# Changing a nanobody against a CGGC domain protein

A glycine, with no side chain to cover its backbone, sits between a glutamate and a tyrosine in a loop of our target, a CGGC domain-containing protein from unclassified Chloroflexota. That loop and a neighboring patch rich in valine and proline form the site for a nanobody binder.

Target: MVKIGIIRCYENSERCAGWNCFPAMANRTGKFEGYDKIEIVGFDTCGGCGHGKADKIVKNAKKLKQHGAEVIHLGNCIVGDCPSRDIYIKELKKRVKLPIIERTHGGPTPEQMAAYRAAEEAKKAKAAAARKARRERAKAGK

Starting binder: QVQLVESGGGLVQPGRSLRLSCAASGYDDFEIYTAWYRQAPGKQRELVASIAIGDRIKYADSVKGRFTISRDNGKNTVYLQMNSLKPEDTAVYYCNVGRKKYWGQGTQVTVSS

The two are predicted to dock like this:
């Protein structure tokens, strides 16, 4: 049994109630693949945007630790989109002394990311070829 | 795609030592759970040692005191130091992440005179 706390973005919490976090936990997908039995001790936020020290997120993580969390997962909305993610991770590790795992429902694998980039390059090449063909047809029509 | 590459197996005499390594790529949750299993001919694959979140370690009774699991999460690498090897330790050793989901191809350990 591993007791897990989750911290996600405060601003994102107005539009997301954990729609991807909780299914990932239930199905042991994404960042939860390595767990057997888990208990969710809390689902909290970073405490809101701020500069510098990350005092709010550390305070919330300490509350999760006090209630038995043995590991903190940072939501994809923090890890992917928050400019403060690196300072949050650093300060959490230093001041809370729990394992900090980035993301919950996972993200693209290196292989998936490579496929995405290749598809984007192919789209660009197709668009460029189409533009060239239109220019060549216009010339021939003159 | 997840890839696990074991190394360090071989043929050794009883009483000698081997150190196994397993390097993982394409898998980010190495800190959550990593394990060594082994399978001898005609037997089922069995847990040898595991290390989980918070450095929680388990050993099979048959290897306690002789084997040590460790890891370097920064390198996504797990190790198995095998001391005082016995003929009964002869098996293919497999690296595992994701609770039996992802496996390496295995490395042969043979302990024989």
């Amino acid at each position: 049994m591993v007791k897990i706390g989750i911290i996600r973005c405060y601003e994102n919490s107005e539009r997301c109630a954990g729609w991807n976090c909780f299914p990932a936990m239930a199905n042991r997908t994404g960042k939860f693949e390595g767990y057997d039995k888990i208990e969710i001790v809390g689902f909290d936020t970073c405490g809101g945007c701020g500069h510098g020290k990350a005092d709010k997120i550390v305070k919330n993580a300490k509350k999760l630790k006090q209630h038995g969390a043995e590991v903190i997962h940072l939501g994809n909305c923090i890890v992917g989109d928050c400019p403060s993610r690196d300072i949050y991770i650093k300060e959490l590790k230093k001041r809370v002394k729990l394992p900090i795992i980035e993301r919950t429902h996972g993200g693209p694998t290196p292989e998936q990311m490579a496929a995405y980039r290749a598809a984007e390059e192919a789209k660009k090449a197709k668009a460029a070829a189409a533009r060239k063909a239109r220019r060549e047809r216009a010339k021939a029509g003159k | 795609q997840v890839q696990l590459v074991e190394s360090g197996g071989g043929l050794v005499q009883p009483g000698r030592s081997l150190r196994l390594s397993c390097a993982a790529s394409g898998y980010d949750d190495f800190e959550i759970y990593t394990a060594w299993y082994r399978q001898a001919p005609g037997k089922q694959r069995e847990l040898v040692a595991s290390i989980a979140i918070g450095d929680r370690i388990k050993y099979a009774d048959s290897v306690k005191g002789r084997f040590t699991i460790s890891r370097d999460n920064g390198k996504n690498t797990v190790y198995l130091q095998m001391n005082s090897l016995k003929p009964e330790d002869t098996a293919v050793y497999y690296c595992n992440v994701g609770r039996k989901k992802y496996w390496g191809q295995g490395t042969q350990v043979t302990v024989s005179s």

Every structure here is a computer model, and every outcome is a prediction from it, with nothing measured. Residues are numbered sequentially along each chain, without an antibody numbering scheme. Each mutant is built on the reference, the best design so far, and its changes are kept only if it becomes the new reference.

## Mutant 1: D28N, I32L, R99W

In the binder's CDR1, Asp28 forms a salt bridge with target Lys31, and Ile32 rests against target Gly34, Tyr35 and Ile101. In CDR3, Arg99 hydrogen-bonds to the Gly34 backbone and lies along Gly34, Tyr35 and Asp36. Would the binder bind better or worse after D28N, I32L and R99W?

Far worse, by prediction. The model finds no dependable placement for the binder, so there are no new contacts to read, and no single change can be blamed.

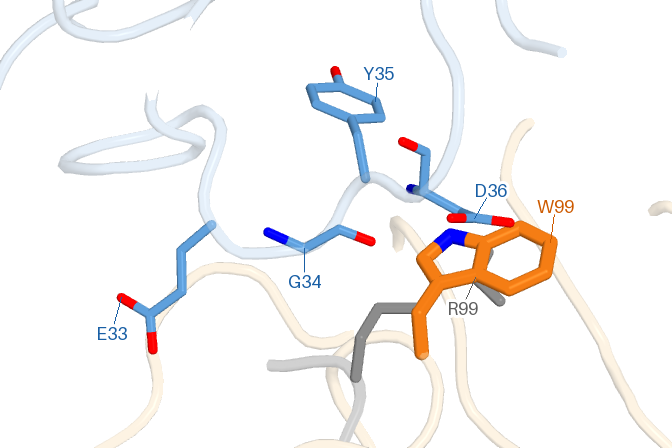
R99W near target Glu33, Gly34, Tyr35 and Asp36, with the old side chain gray, the new one orange and target residues blue. The close-ups each come from a single predicted structure, whose polar contacts are dashed; the description keeps to bonds found in a majority of the models.

## Mutant 2: Y27R

Binder Tyr27, in CDR1, only grazes target Glu33 and Gly34. Would swapping the reference for the Y27R mutant improve our hit?

Yes, a predicted improvement, and it becomes the reference. Arg27 lies near target Lys93, a like charge, which hardly explains the gain. The benefit may be indirect: binder Asp28 now meets target Ile101 and hydrogen-bonds to the Glu102 backbone, despite nearing that residue's negative charge.

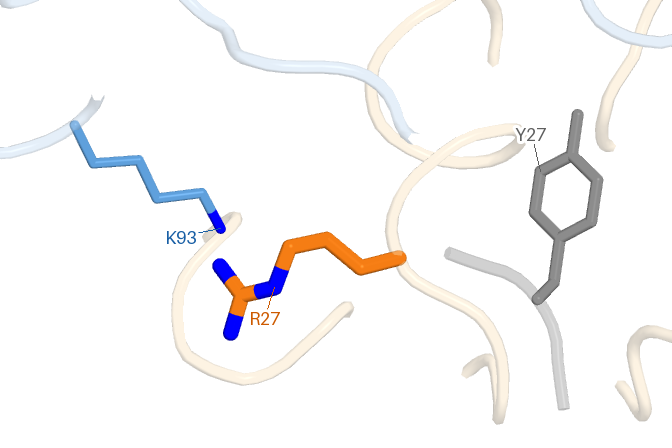
Y27R near target Lys93, with the old binder laid onto the new pose.

## Mutant 3: D29N

Binder Asp29, in CDR1, forms a salt bridge with target Lys31. Imagine a version that differs only by D29N. How would its affinity compare?

Its predicted affinity is lower. Asn29 hydrogen-bonds to target Glu33, but the salt bridge is gone, as are binder Asp28's contacts with Ile101 and the Glu102 backbone. In this version of the loop, the new bond seems not to repay those losses.

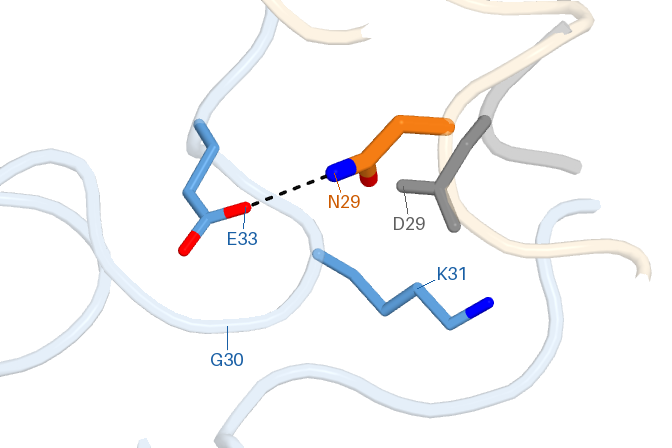
D29N beside target Gly30, Lys31 and Glu33.

## Mutant 4: G54L

Binder Gly54, in CDR2, has no lasting contact with the target. Does the G54L mutant gain or lose affinity?

It gains affinity in the model and becomes the reference. Leu54 settles against target Glu70, Val71 and Pro99. A greasy side chain probably helps by covering nonpolar surface that glycine leaves bare.

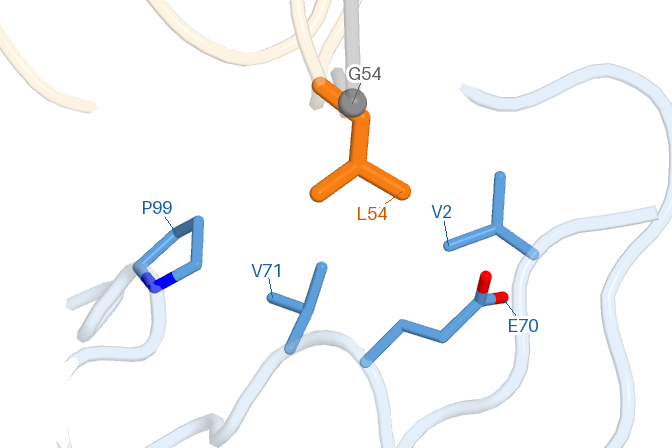
G54L among target Val2, Glu70, Val71 and Pro99.

## Mutant 5: R27Y

In the current reference, binder Arg27 holds no steady contact. Does R27Y hurt binding?

Yes, it is predicted to hurt. Tyr27 just brushes target Glu33. Binder Lys101 trades its hydrogen bond to the target's Gly30 backbone for a salt bridge with Glu33, and binder Asp29 comes close to that same acid. Crowding of negative charges may contribute.

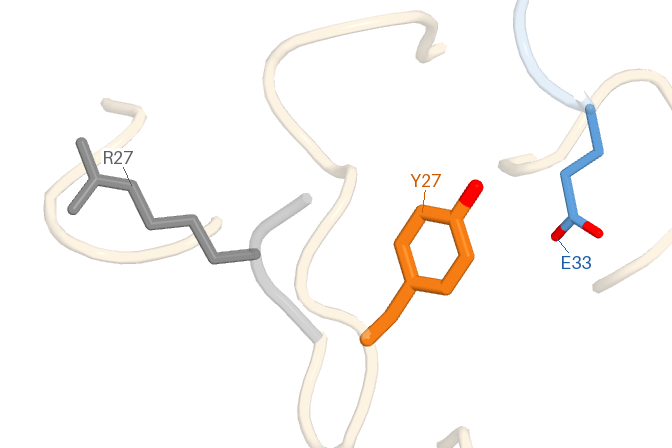
R27Y near target Glu33, with the old binder laid onto the new pose.

## Mutant 6: K100R

Binder Lys100, in CDR3, makes only glancing contact with target Glu33. Does K100R strengthen binding?

No, computed binding stays about the same. Arg100 finds no regular partner, suggesting that this position contributes little here. Binder Asp28 loses its salt bridge with target Lys31 at no evident cost.

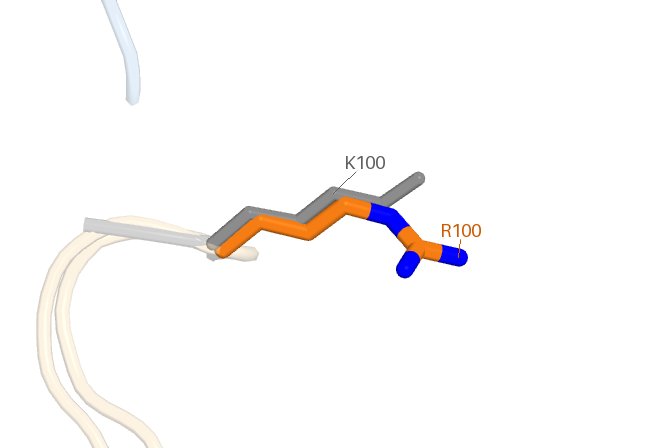
K100R, with no target residue close enough to be drawn.

## Mutant 7: D28E, D29N, Y33F

Binder Asp28 and Asp29 both pair with target Lys31, and Asp28 also reaches Ile101 and the Glu102 backbone. Binder Tyr33, also in CDR1, lies against target Gly34. Would binding be better or worse after D28E, D29N and Y33F?

Worse, the model suggests. Phe33 keeps the Gly34 contact, but Glu28 and Asn29 merely skim the target loop, and binder Ile32 leaves target Ile101. Losing both salt bridges to Lys31 is a plausible cause, though the changes cannot be separated.

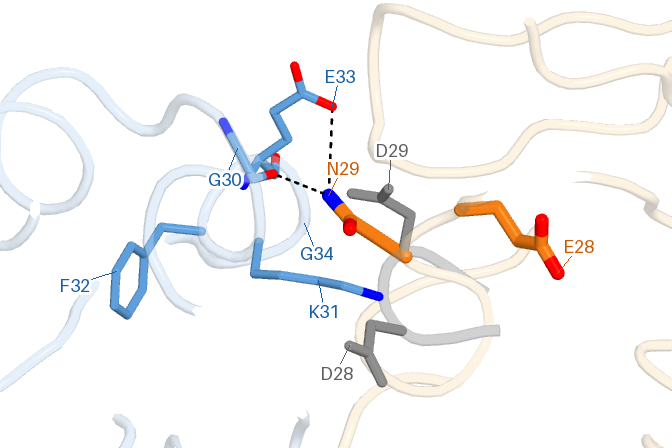
D28E and D29N beside target Gly30 through Gly34, with the old binder laid onto the new pose.

## Mutant 8: K101G

Binder Lys101, in CDR3, hydrogen-bonds to the target's Gly30 backbone and leans on Glu33. Would swapping in K101G improve our hit?

No, it is a predicted setback. Gly101 has no stable contact, and binder Asp29 ends up near the like charge of Glu33. The lost contacts may matter, or glycine may make CDR3 too flexible.

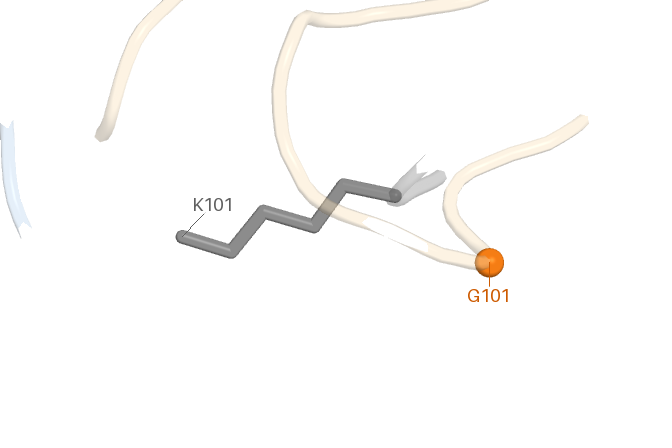
K101G, with the old binder laid onto the new pose and no target residue close enough to be drawn.

## Mutant 9: D29E, L54R, K58T

Binder Asp29 pairs with target Lys31, Leu54 covers target Glu70, Val71 and Pro99, and Lys58 in CDR2 grazes target Asp36. Imagine a version with D29E, L54R and K58T. How would its affinity compare?

Its expected affinity is far lower, and no reliable pose emerges. A charged arginine could sit poorly on the largely nonpolar patch that leucine covers, but either other change may also be responsible.

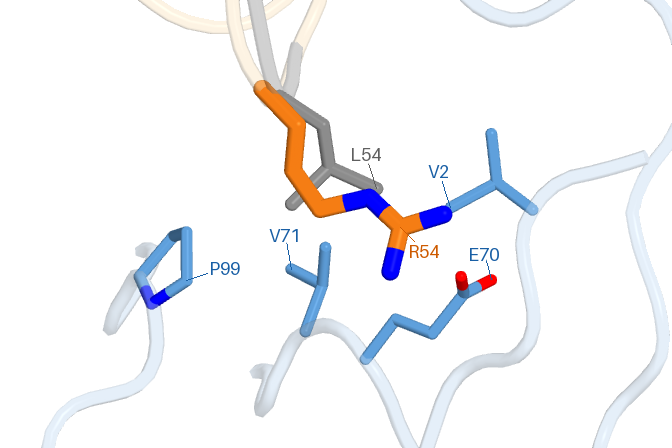
L54R near target Val2, Glu70, Val71 and Pro99, with the mutant laid onto the earlier design's pose.

## Mutant 10: D28R

Binder Asp28 touches target Lys31, Ile101 and Glu102. Does the D28R mutant gain or lose affinity?

It loses affinity in the model. Arg28 keeps only a faint contact with Lys31, and new bonds from binder Lys101 and Tyr102 to target Glu33 do not compensate. A positive charge probably suits this spot beside a lysine poorly.

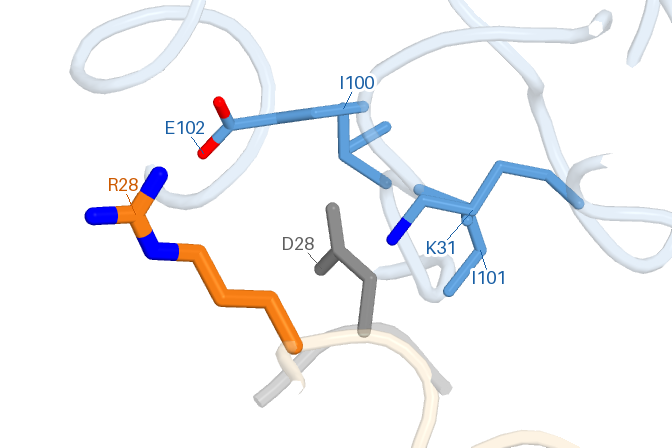
D28R near target Lys31, Ile100, Ile101 and Glu102.

## Mutant 11: R27S

Binder Arg27 still lacks a steady partner on the target. Does R27S hurt binding?

No, predicted binding is essentially unchanged. Ser27 has no partner either, and binder Arg99 slips off target Asp36. Since serine does as well, the earlier gain from Y27R probably owes more to removing tyrosine from that version of the loop than to adding charge.

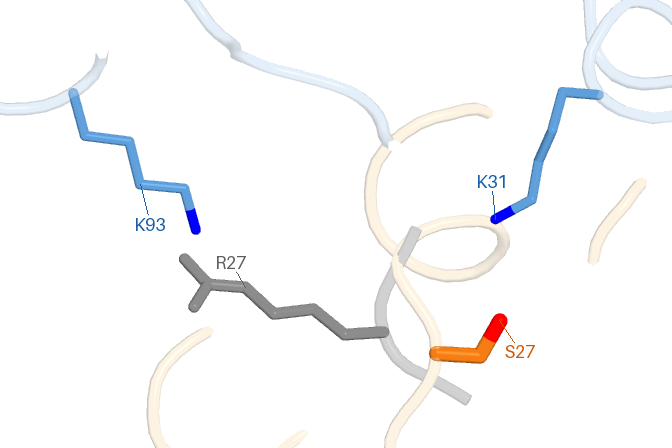
R27S with target Lys31 and Lys93.

## Mutant 12: R99K

Binder Arg99 hydrogen-bonds to the backbone of target Gly34 and Tyr35, and lies along both and Asp36. Does R99K strengthen binding?

No, modelled binding stays about the same. Lys99 still touches Gly34 and forms a salt bridge with Asp36, which may offset the lost backbone bonds. Binder Asp28's salt bridge with target Lys31 again disappears without evident cost.

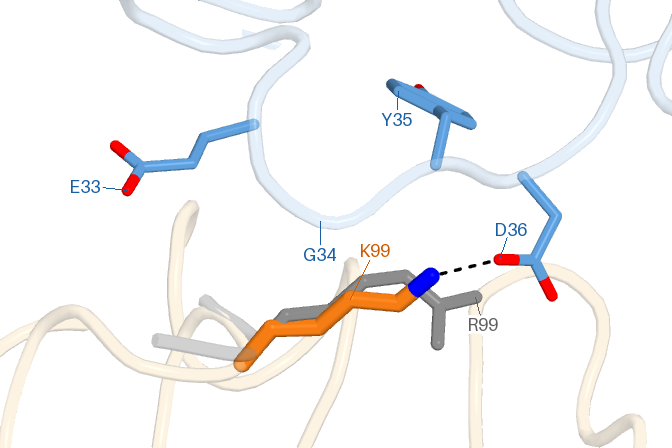
R99K beside target Glu33, Gly34, Tyr35 and Asp36.

## Mutant 13: D28K, D29Q, R99G

Binder Asp28 and Asp29 share target Lys31, while Arg99 runs along target Gly34 to Asp36. Would binding be better or worse after D28K, D29Q and R99G?

Worse, as computed. Gln29 hydrogen-bonds to target Glu33 and the Gly30 backbone, but Lys28 scarcely reaches Lys31 and Gly99 scarcely reaches Gly34. The result echoes D28R, although removing the side chain at 99 could matter as much.

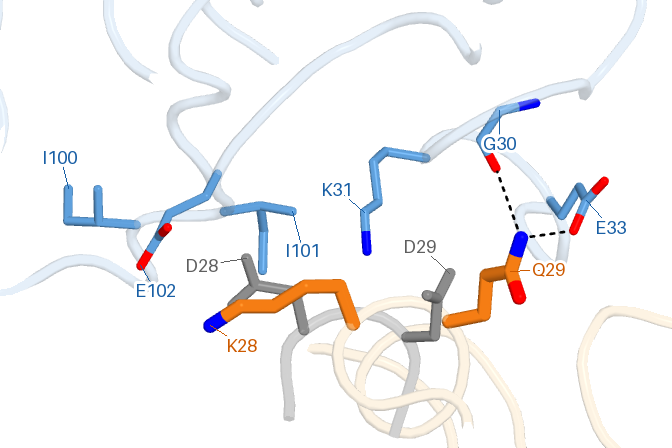
D28K and D29Q near target Gly30, Lys31, Glu33 and Ile100 through Glu102.

## Mutant 14: K101D

Binder Lys101 contacts target Glu33 and the Gly30 backbone. Would swapping in K101D improve our hit?

No, it is predicted to be a lateral move. Asp101 makes no lasting contact, but binder Lys100 takes over, bonding to the Gly30 backbone and pairing with Glu33. Binder Gly98 adds a backbone hydrogen bond with target Gly34. This rescue, not seen with K101G, may explain why reversing the charge is tolerated.

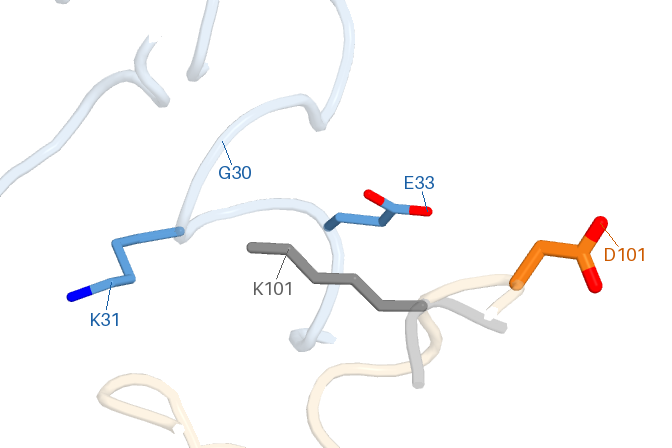
K101D near target Gly30, Lys31 and Glu33.

## Mutant 15: R27Y, D29N, Y33F

Binder Arg27 has no steady contact, Asp29 pairs with target Lys31, and Tyr33 rests on target Gly34. Imagine a version with R27Y, D29N and Y33F. How would its affinity compare?

Its predicted affinity is higher, and it becomes the reference. Tyr27 now lies against target Glu33 and hydrogen-bonds to it. Asn29 bonds to the backbone of Gly30 and Glu33 and touches Lys31, while Phe33 stays on Gly34. Binder Lys101 pairs with Glu33, and both CDR1 salt bridges to Lys31 are gone.

R27Y and D29N each fare worse alone, so the changes appear to depend on one another. Perhaps a neutral residue at 29 lets the loop settle beside Glu33, where tyrosine can then engage. The share due to Y33F is unknown.

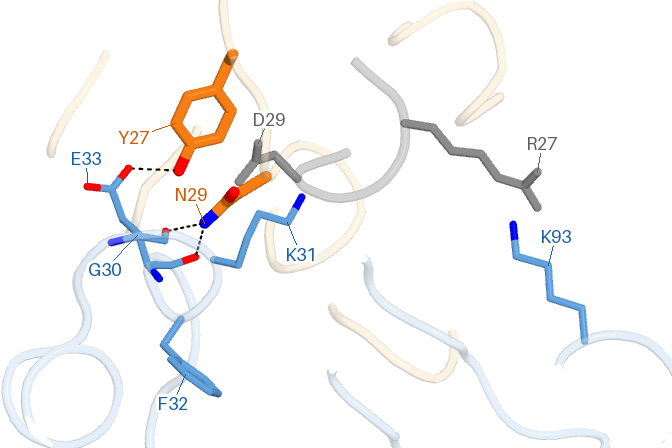
D29N and R27Y with target Gly30 through Glu33 and Lys93.

## The best design

Mutant 15 is the best overall, with a confidently modelled interface and far better predicted binding than the start. Position 27 is tyrosine again, so the net changes are D29N, Y33F and G54L.

Final binder: QVQLVESGGGLVQPGRSLRLSCAASGYDNFEIFTAWYRQAPGKQRELVASIAILDRIKYADSVKGRFTISRDNGKNTVYLQMNSLKPEDTAVYYCNVGRKKYWGQGTQVTVSS

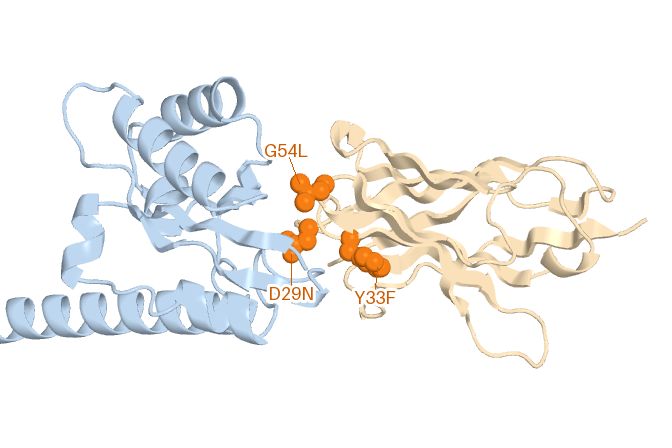
The final complex, with the target pale blue, the binder pale orange and side chains that differ from the start as orange spheres.

## What this target wants

The predictions favor nonpolar cover from CDR2. Binder Leu54, the clearest direct gain, lies on target Glu70, Val71 and Pro99. Beside it, Ile53 meets target Val2 and Tyr35, and Arg56 pairs with Glu70, though neither is varied here.

Along the target loop, they favor hydrogen-bond donors around Glu33 and close packing over Gly34. Binder Tyr27 and Asn29 supply the donors, in a combination that includes Phe33, while Ile32 and Phe33 supply the packing. Aspartate is favored at binder position 28, where it ends up paired with target Arg103. CDR3 appears to suit a long positive side chain at 99, either arginine or lysine, and a lysine at 100 or 101 within reach of Glu33.

The predictions argue against a positive charge at binder position 28, glycine at 101, and introducing Tyr27 or Asn29 alone. Arginine at 54 and tryptophan or glycine at 99 are suspect, but appear only alongside other changes.